# Refining a helical minibinder against a DUF2007 domain, one variant at a time

The target is a DUF2007 domain-containing protein from Bacillota; DUF marks a domain of unknown function. All structures and outcomes described here are computed predictions, not laboratory measurements.

Target sequence: MSGDEKGNRPVVIASFLDPNEAHIFRGMLESEGIEAFVYHERSATIMPITISGVQVAVREKDLDIARSLLEEIRSG

The binder is a 90-residue minibinder.

Starting design: MSKKEKRERKIYNVIIDIVKYIVKKLLRAGLSDEEASKIRRLLRSLKYADLKELFKIALAIVKIALKHSNSEDIRFHYKILKYAQRKFLQ

The two are predicted to dock like this:
Amino acid sequence: MSGDEKGNRPVVIASFLDPNEAHIFRGMLESEGIEAFVYHERSATIMPITISGVQVAVREKDLDIARSLLEEIRSG
Amino acid sequence: MSKKEKRERKIYNVIIDIVKYIVKKLLRAGLSDEEASKIRRLLRSLKYADLKELFKIALAIVKIALKHSNSEDIRFHYKILKYAQRKFLQ
Repeated sequence: MSGDEKGNRPVVIASFLDPNEAHIFRGMLESEGIEAFVYHERSATIMPITISGVQVAVREKDLDIARSLLEEIRSG
Repeated sequence: MSKKEKRERKIYNVIIDIVKYIVKKLLRAGLSDEEASKIRRLLRSLKYADLKELFKIALAIVKIALKHSNSEDIRFHYKILKYAQRKFLQ
């Protein structure tokens, strides 16, 4: 496996209860040039009224930058 | 469209999406007549806002929401606005 493919797998960095929050955060990442992906957890329905999640992921190559951005937002 | 203009359009859309999200939460929580009137005036101002004014309007709306509920999700959206304001108005 070449090293060029290592940095492309999505890694979840945040989750949100409301899909709109996930899309807002994705938009913030993309405004900074970071490709972001939004997933709904299919297994989140095992407790249908209390378990729900919308995940935001980035590629492995962007992980450190995306986590730094999230931390900067949270600390400001 | 330049890279700067594309980035500004993306952040414009982020700000609008935050406003929509927060207003939805405020409407579900219930507003006084005075708060509702203020929100309506702020929303009407969006129509003609440049980016600088758009940040001011969005922050005013989120501050109203913080008075209703100082929840982590509302604080997070406030922090996104402040972060973006620093980045785009520097």

Two binder helices, 1 and 4, face the target. They meet a target helix running from about Asn20 to Glu32, the nearby strand residue Phe16, and a second helical stretch from Leu69 to Arg74. In helix 1, the binder's Ile11, Val14, Asp17 and Ile18 lie against the first target helix, and Tyr21 contacts its beginning. Arg7 and Lys10 sit near the other end, around the target's Ser31 and Glu32. In helix 4, the binder's Phe76, Lys79, Ile80 and Tyr83 reach the second target stretch, while Lys87 forms a salt bridge with the target's Glu32. One pairing looks awkward: the binder's Asp73 lies close to the target's Glu21, and both are negative.

Each variant is compared with the working design, meaning the best so far. A variant replaces it only when it is predicted to do better.

1. K10L swaps Lys10, in helix 1, for leucine. The variant is expected to be a much weaker binder, so the starting design remains the working design. Lys10 rests against the target's Ser31, with acidic residues nearby. The model settles on no reliable arrangement for the variant, so leucine's contacts can't be read. A likely reason is that leucine gives up a positive charge beside an acidic stretch of target.

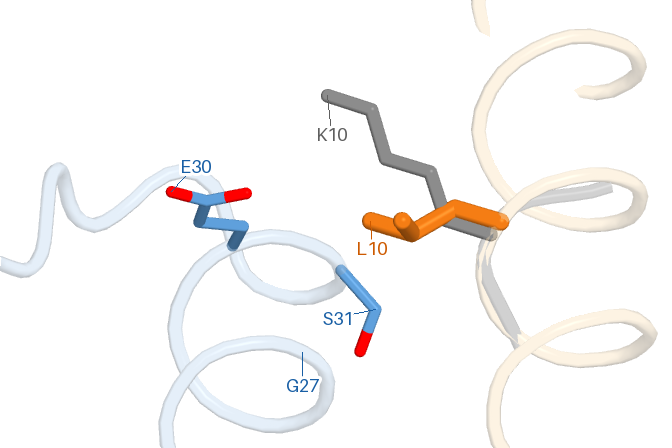
K10L laid onto the earlier design's pose, with the old side chain in gray, the new one in orange, and the target's Gly27, Glu30 and Ser31 in blue. Dashes in these pictures mark polar contacts in a single prediction; some don't hold up in repeat predictions, and the text doesn't count them.

2. F76G swaps Phe76, in helix 4, for glycine. Predicted affinity falls sharply, and the working design is unchanged. Phe76 touches five target residues: Phe16, Phe25, Leu70, Ile73 and Arg74. Glycine has no side chain to fill that space, which probably explains the loss, though the variant's own pose is too uncertain to inspect.

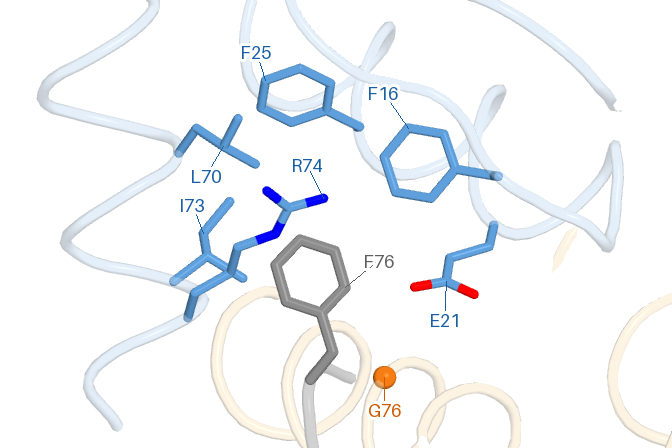
F76G in close-up, with the target's Phe16, Glu21, Phe25, Leu70, Ile73 and Arg74.

3. F76Y + Y83W changes two aromatic residues of helix 4, Phe76 to tyrosine and Tyr83 to tryptophan. Together the swaps are predicted to be very damaging, and the variant is dropped. In the working design, Phe76 sits among largely nonpolar target residues, while Tyr83 contacts the target's Met28, Leu69, Glu72 and Ile73. Both replacements stay aromatic, but tyrosine adds a polar group at 76 and tryptophan adds bulk at 83. Either could be the problem; no trustworthy pose emerges to separate them.

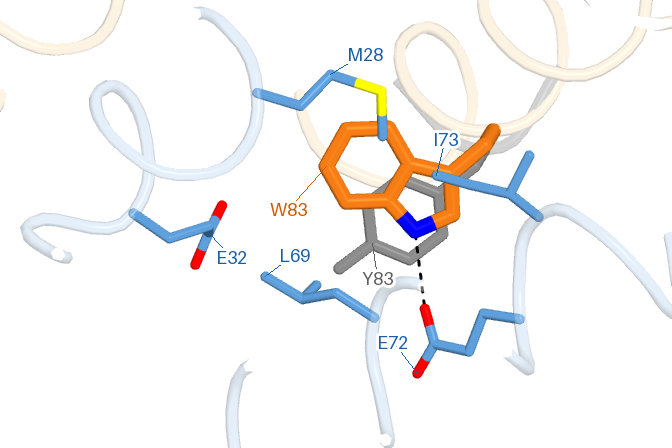
The Y83W swap in close-up, with the target's Met28, Glu32, Leu69, Glu72 and Ile73.

4. K82R + K87R changes two lysines of helix 4 to arginine. Predicted affinity rises, and this variant becomes the working design. Position 82 has no lasting contact with the target before or after. At 87, the salt bridge with the target's Glu32 is present with either residue. Both swaps preserve positive charge, but the listed contacts don't explain the gain, nor do they show which swap brings it.

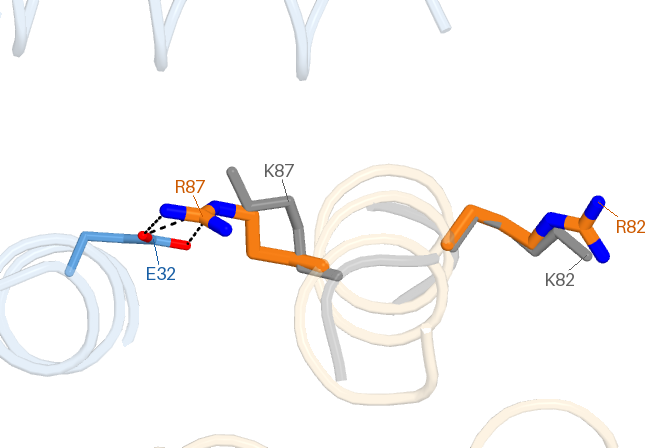
The K87R and K82R swaps in close-up, with the target's Glu32.

5. D17Q + R87Q puts glutamine at Asp17 in helix 1 and at the new Arg87 in helix 4. The pair is expected to make a weaker binder, so Asp17 and Arg87 stay. Asp17 hydrogen-bonds to the target's His23 and rests on Ile24; glutamine keeps only the Ile24 contact. At 87, the salt bridge with Glu32 gives way to slight contact with Glu32 and Glu72. Losing charge at 87 plausibly contributes, but the two swaps can't be weighed separately.

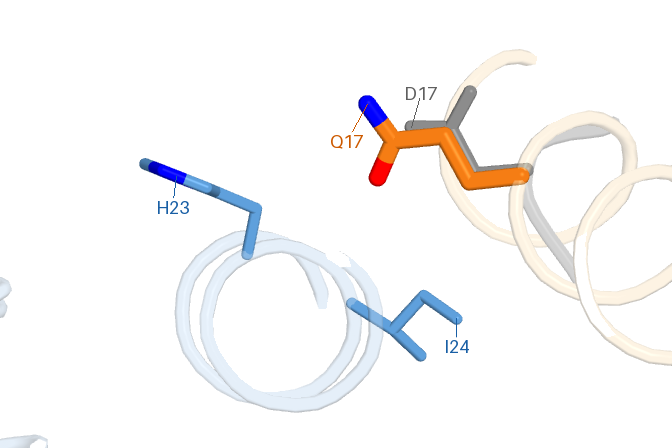
The D17Q swap in close-up, with the target's His23 and Ile24.

6. R7I + I80V replaces Arg7 of helix 1 with isoleucine and Ile80 of helix 4 with valine. The combination is predicted to be very harmful, and the working design stands. In this pose of the working design, Arg7 makes only glancing contact with the target's Ser31 and Glu32, and isoleucine keeps just a trace of the Ser31 contact. Valine at 80 still meets Met28 but exchanges Ile73 for Ile24. Elsewhere, the binder's Tyr21 loses its contacts with the target's Asp18 and Glu21. One plausible factor is the positive charge lost near Glu32, though the smaller side chain at 80 may matter too.

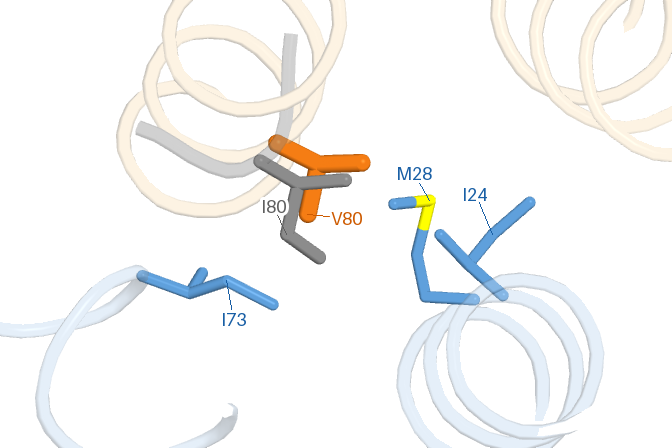
The I80V swap in close-up, with the target's Ile24, Met28 and Ile73.

7. F76M swaps Phe76 for methionine, a flexible and nonpolar side chain. It is expected to be a far weaker binder, leaving Phe76 in place. The phenylalanine spans Phe16, Phe25, Leu70, Ile73 and Arg74 on the target. Methionine is nonpolar as well, so greasiness alone doesn't seem to be enough; the missing aromatic ring is a reasonable suspect. No dependable pose is available to show what methionine touches.

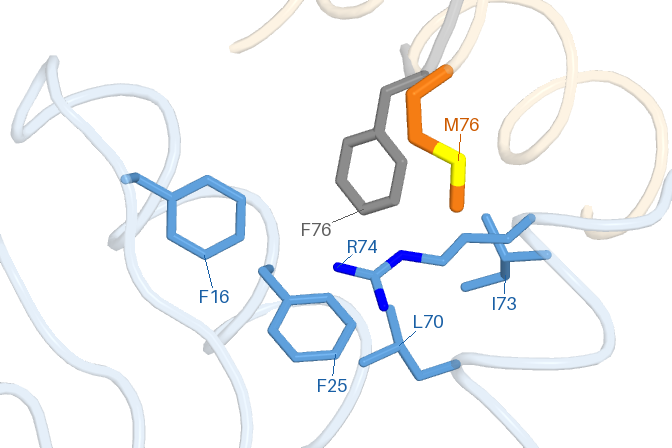
F76M laid onto the earlier design's pose, with the target's Phe16, Phe25, Leu70, Ile73 and Arg74.

8. Y83R swaps Tyr83, in helix 4, for arginine. Predicted affinity drops by a large margin, and the swap is not kept. Arginine gains salt bridges with the target's Glu32 and Glu72, but loses Tyr83's contacts with Met28, Leu69 and Ile73. The binder's Ile11 also comes away from Met28, and Lys79 loses its hold on Arg74. The new charge pairs apparently don't repay the loss of nonpolar contact.

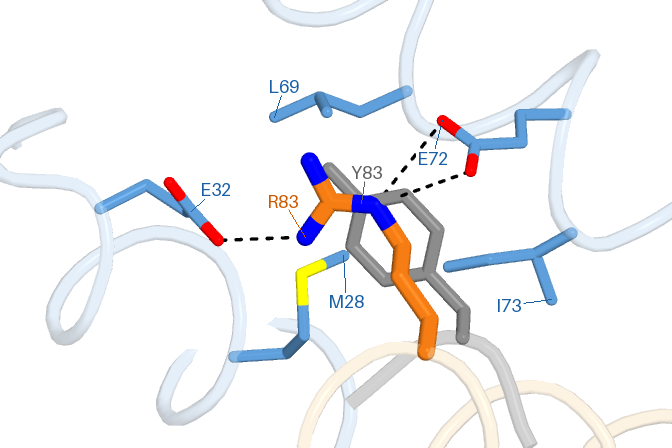
Y83R in close-up, with the target's Met28, Glu32, Leu69, Glu72 and Ile73.

9. R7L swaps Arg7, in helix 1, for leucine. On its own, this is predicted to be severely damaging, and Arg7 is retained. Its contact with the target's Ser31 and Glu32 is light in the working design, yet leucine can't offer a positive charge to Glu32, which is the likeliest reason. The variant has no pose firm enough to interpret.

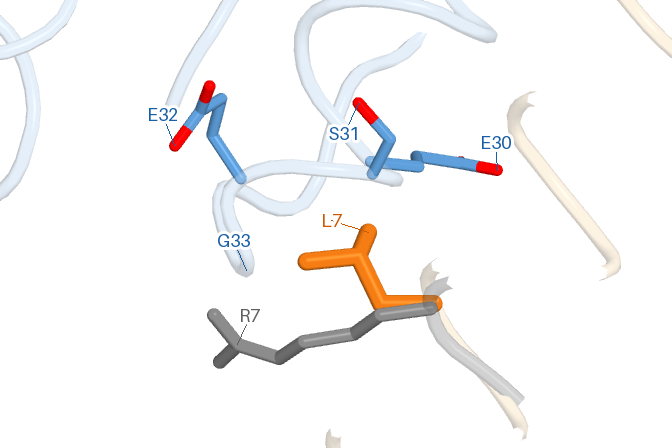
R7L laid onto the earlier design's pose, with the target's Glu30, Ser31, Glu32 and Gly33.

10. I11V + Y83F trims Ile11 of helix 1 to valine and removes the hydroxyl group from Tyr83 of helix 4. This variant is expected to bind less well, so neither swap is carried forward. Ile11 lies on the target's Met28 and Ser31, whereas valine only grazes Ser31. Phenylalanine at 83 retains all four of tyrosine's contacts: Met28, Leu69, Glu72 and Ile73. The contact loss at 11 is therefore a natural suspect, but changes around the binder's Tyr21 and the pairing of the swaps leave the cause open.

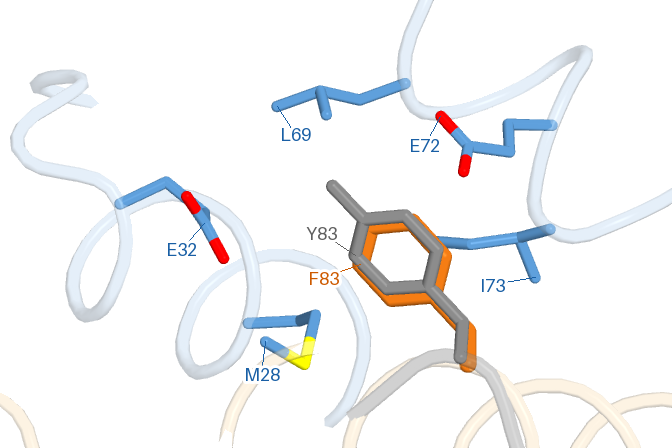
The Y83F swap in close-up, with the target's Met28, Glu32, Leu69, Glu72 and Ile73.

11. V14A shortens Val14, in helix 1, to alanine. The swap is predicted to be highly damaging, and the working design doesn't change. Val14 sits against the target's Gly27. In the variant the whole pose shifts: alanine meets Asn20 instead, and the binder's Lys10, Ile11 and Ile18 lose their usual contacts with Ser31, Met28 and Ile24. Alanine's smaller nonpolar surface may no longer hold the helix in its former place.

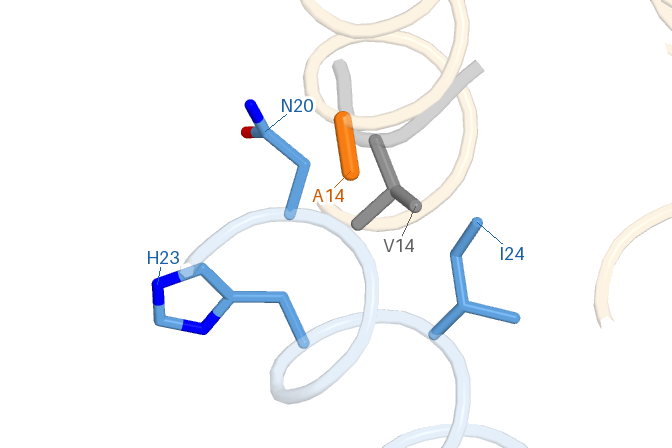
V14A in its new pose, with the old binder laid onto it and the target's Asn20, His23 and Ile24 shown.

12. F88L swaps Phe88, near the end of helix 4, for leucine. It is predicted to be tolerated, with affinity essentially level, and the working design is kept. Phe88 only skims the target's Met28, Ser31 and Glu32, and leucine has no lasting contact at all. With so little contact to lose, a neutral outcome is unsurprising.

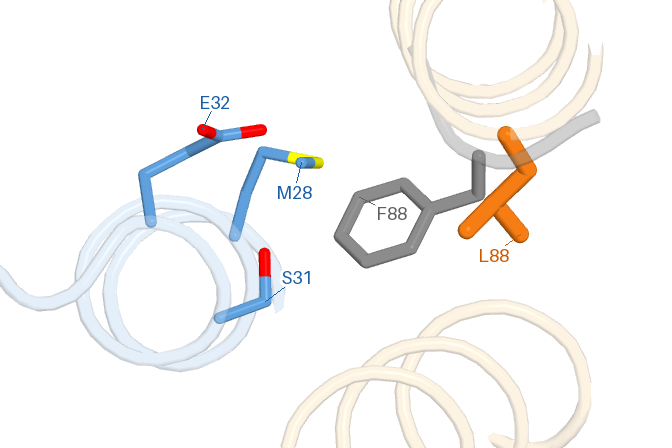
F88L in close-up, with the target's Met28, Ser31 and Glu32.

13. K79H + R86K changes two basic residues of helix 4, Lys79 to histidine and Arg86 to lysine. Predicted affinity falls, and both original residues stay. Lys79 contacts the target's Ile73, Arg74 and Gly76 and hydrogen-bonds to the backbone of Arg74. Histidine keeps Ile73 and Gly76, with its hydrogen bond now to Gly76's backbone. At 86, a faint contact with Glu72 disappears. The contacts don't reveal which swap costs more.

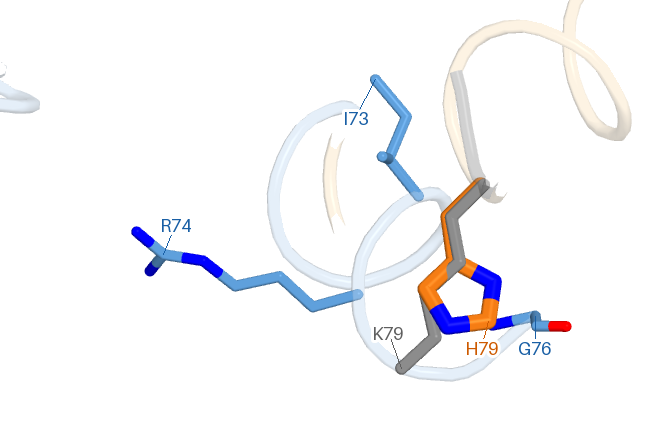
The K79H swap in close-up, with the target's Ile73, Arg74 and Gly76.

14. K10Q + K79M replaces Lys10 of helix 1 with glutamine and Lys79 of helix 4 with methionine. Together they are expected to yield a much weaker binder, and the variant is set aside. Glutamine still lies against Ser31 and adds Glu30, while methionine keeps Ile73 and Gly76 but loses Arg74. The binder's Arg86 even gains a salt bridge with the target's Glu72. Both swaps remove positive charge, a possible cause, though neither can be singled out.

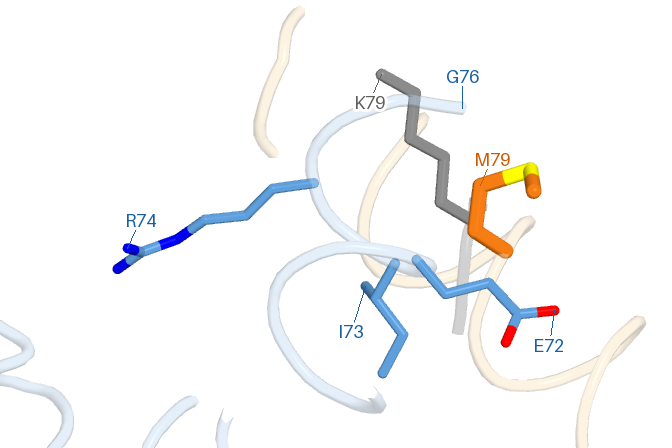
The K79M swap in close-up, with the target's Glu72, Ile73, Arg74 and Gly76.

15. D73E lengthens the acidic side chain at position 73 of helix 4. The swap is predicted to be harmless, making no real difference, so Asp73 remains. Either residue places a negative charge near the target's Glu21. Glutamate also rests against Glu21, while the binder's Tyr21 loses its hydrogen bond to that same residue. Unchanged charge may account for the similar result.

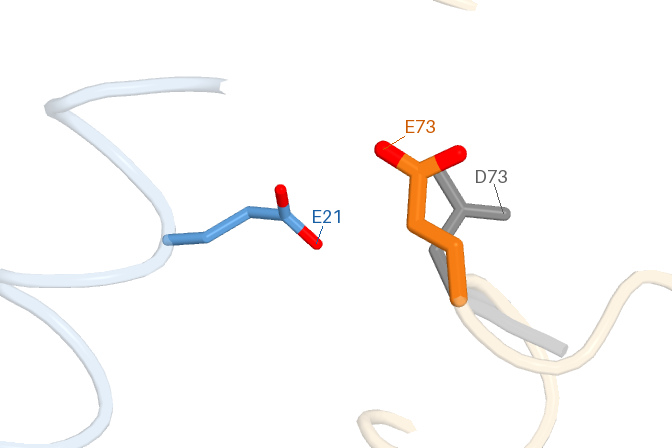
D73E in close-up, with the target's Glu21.

16. K10R swaps Lys10, in helix 1, for arginine. Predicted affinity holds steady, and Lys10 stays in the working design. Arginine keeps the contact with the target's Ser31 and adds both contact and a salt bridge with Glu30. The extra pairing brings no predicted gain, but preserving the positive charge probably helps explain why this swap is accepted.

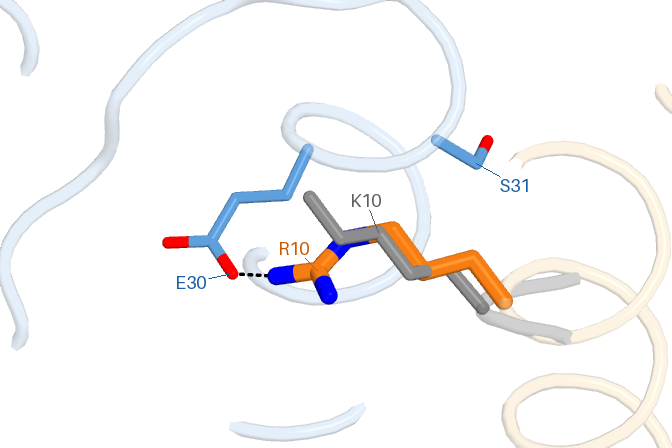
K10R in close-up, with the target's Glu30 and Ser31.

17. F76T + Y83F places threonine at Phe76 and phenylalanine at Tyr83, both in helix 4. The pair is predicted to be extremely harmful, and the working design carries on. Threonine is small and partly polar, a poor match for the space Phe76 occupies among Phe16, Phe25, Leu70, Ile73 and Arg74 of the target. That is the likelier source of trouble, but Y83F is also present and the variant's pose can't be relied upon.

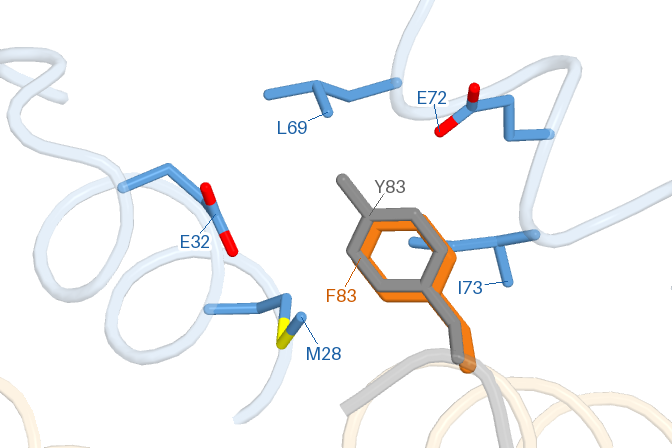
The Y83F swap in close-up, with the target's Met28, Glu32, Leu69, Glu72 and Ile73.

18. K79R swaps Lys79, in helix 4, for arginine. Despite the matching charge, it is expected to be a far weaker binder and is not adopted. Arginine still touches the target's Ile73, Arg74 and Gly76, but the hydrogen bond to Arg74's backbone is gone. The binder's Tyr21 also loses contact with Glu21 and Ile24, while Arg86 gains a salt bridge with Glu72. One possible reason is arginine's greater bulk in a spot it shares with the target's own Arg74.

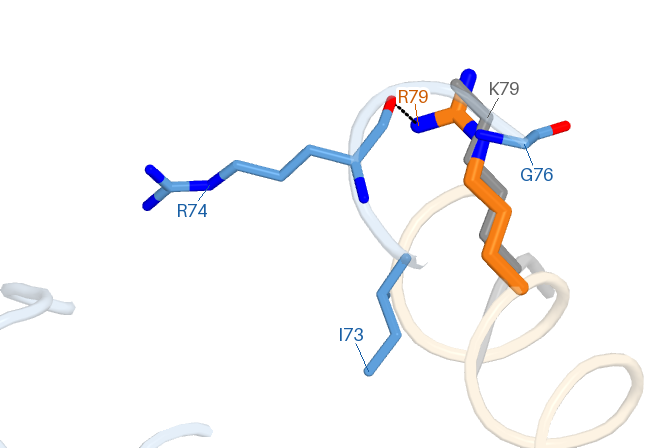
K79R in close-up, with the target's Ile73, Arg74 and Gly76.

19. K79G swaps the same Lys79 for glycine, leaving no side chain. The change is predicted to be advantageous, and the variant becomes the working design. Contacts with Arg74 and Gly76 vanish, along with the backbone hydrogen bond, leaving only a brush against Ile73. The binder's Arg86 now forms a salt bridge with the target's Glu72, but that pairing also appears with arginine or methionine at 79, so it can't explain the gain by itself. The contacts leave this result largely unexplained, especially as glycine usually loosens a helix.

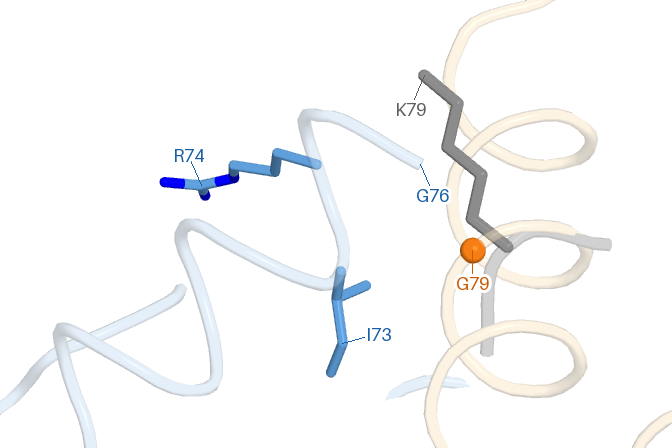
K79G in close-up, with the target's Ile73, Arg74 and Gly76.

The best design overall is the K79G variant, which also carries K82R and K87R. It is predicted to be a far stronger binder than the starting design, and its modelled interface is confident.

Final design: MSKKEKRERKIYNVIIDIVKYIVKKLLRAGLSDEEASKIRRLLRSLKYADLKELFKIALAIVKIALKHSNSEDIRFHYGILRYAQRRFLQ

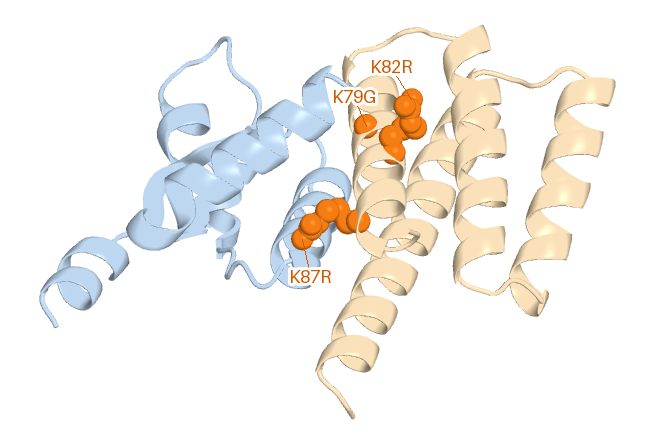
The whole final complex, with the target in pale blue, the binder in pale orange, and the side chains that differ from the start as orange spheres.

**What this target wants from a binder**

The predictions favor a nonpolar core edged with positive charge. At the center of helix 4, position 76 wants phenylalanine: glycine and methionine each fail badly alone, and tyrosine and threonine fail in company with other swaps. Position 83 needs an aromatic, nonpolar-leaning side chain over Met28, Leu69 and Ile73 of the target. Arginine is a poor choice there despite its salt bridges; phenylalanine keeps the contacts, but was only tried alongside other swaps.

In helix 1, valine at 14 is favored over alanine. Isoleucine at 11 and 80 looks sensible, though valine at either site was tested only in combination.

Near the target's Glu30 and Glu32, positive charge is the safer choice. Position 7 favors arginine over leucine, and position 10 accepts lysine or arginine but not leucine. At 87, arginine keeps the salt bridge with Glu32, and the paired result with glutamine hints that losing it is costly.

Position 79 is a caution against counting contacts: glycine is favored over lysine, while arginine, which touches more, does much worse. Positions 73 and 88 tolerate the conservative swaps tried, so they offer little evident leverage. Above all, the predictions advise against shrinking the nonpolar core or trading it for charge.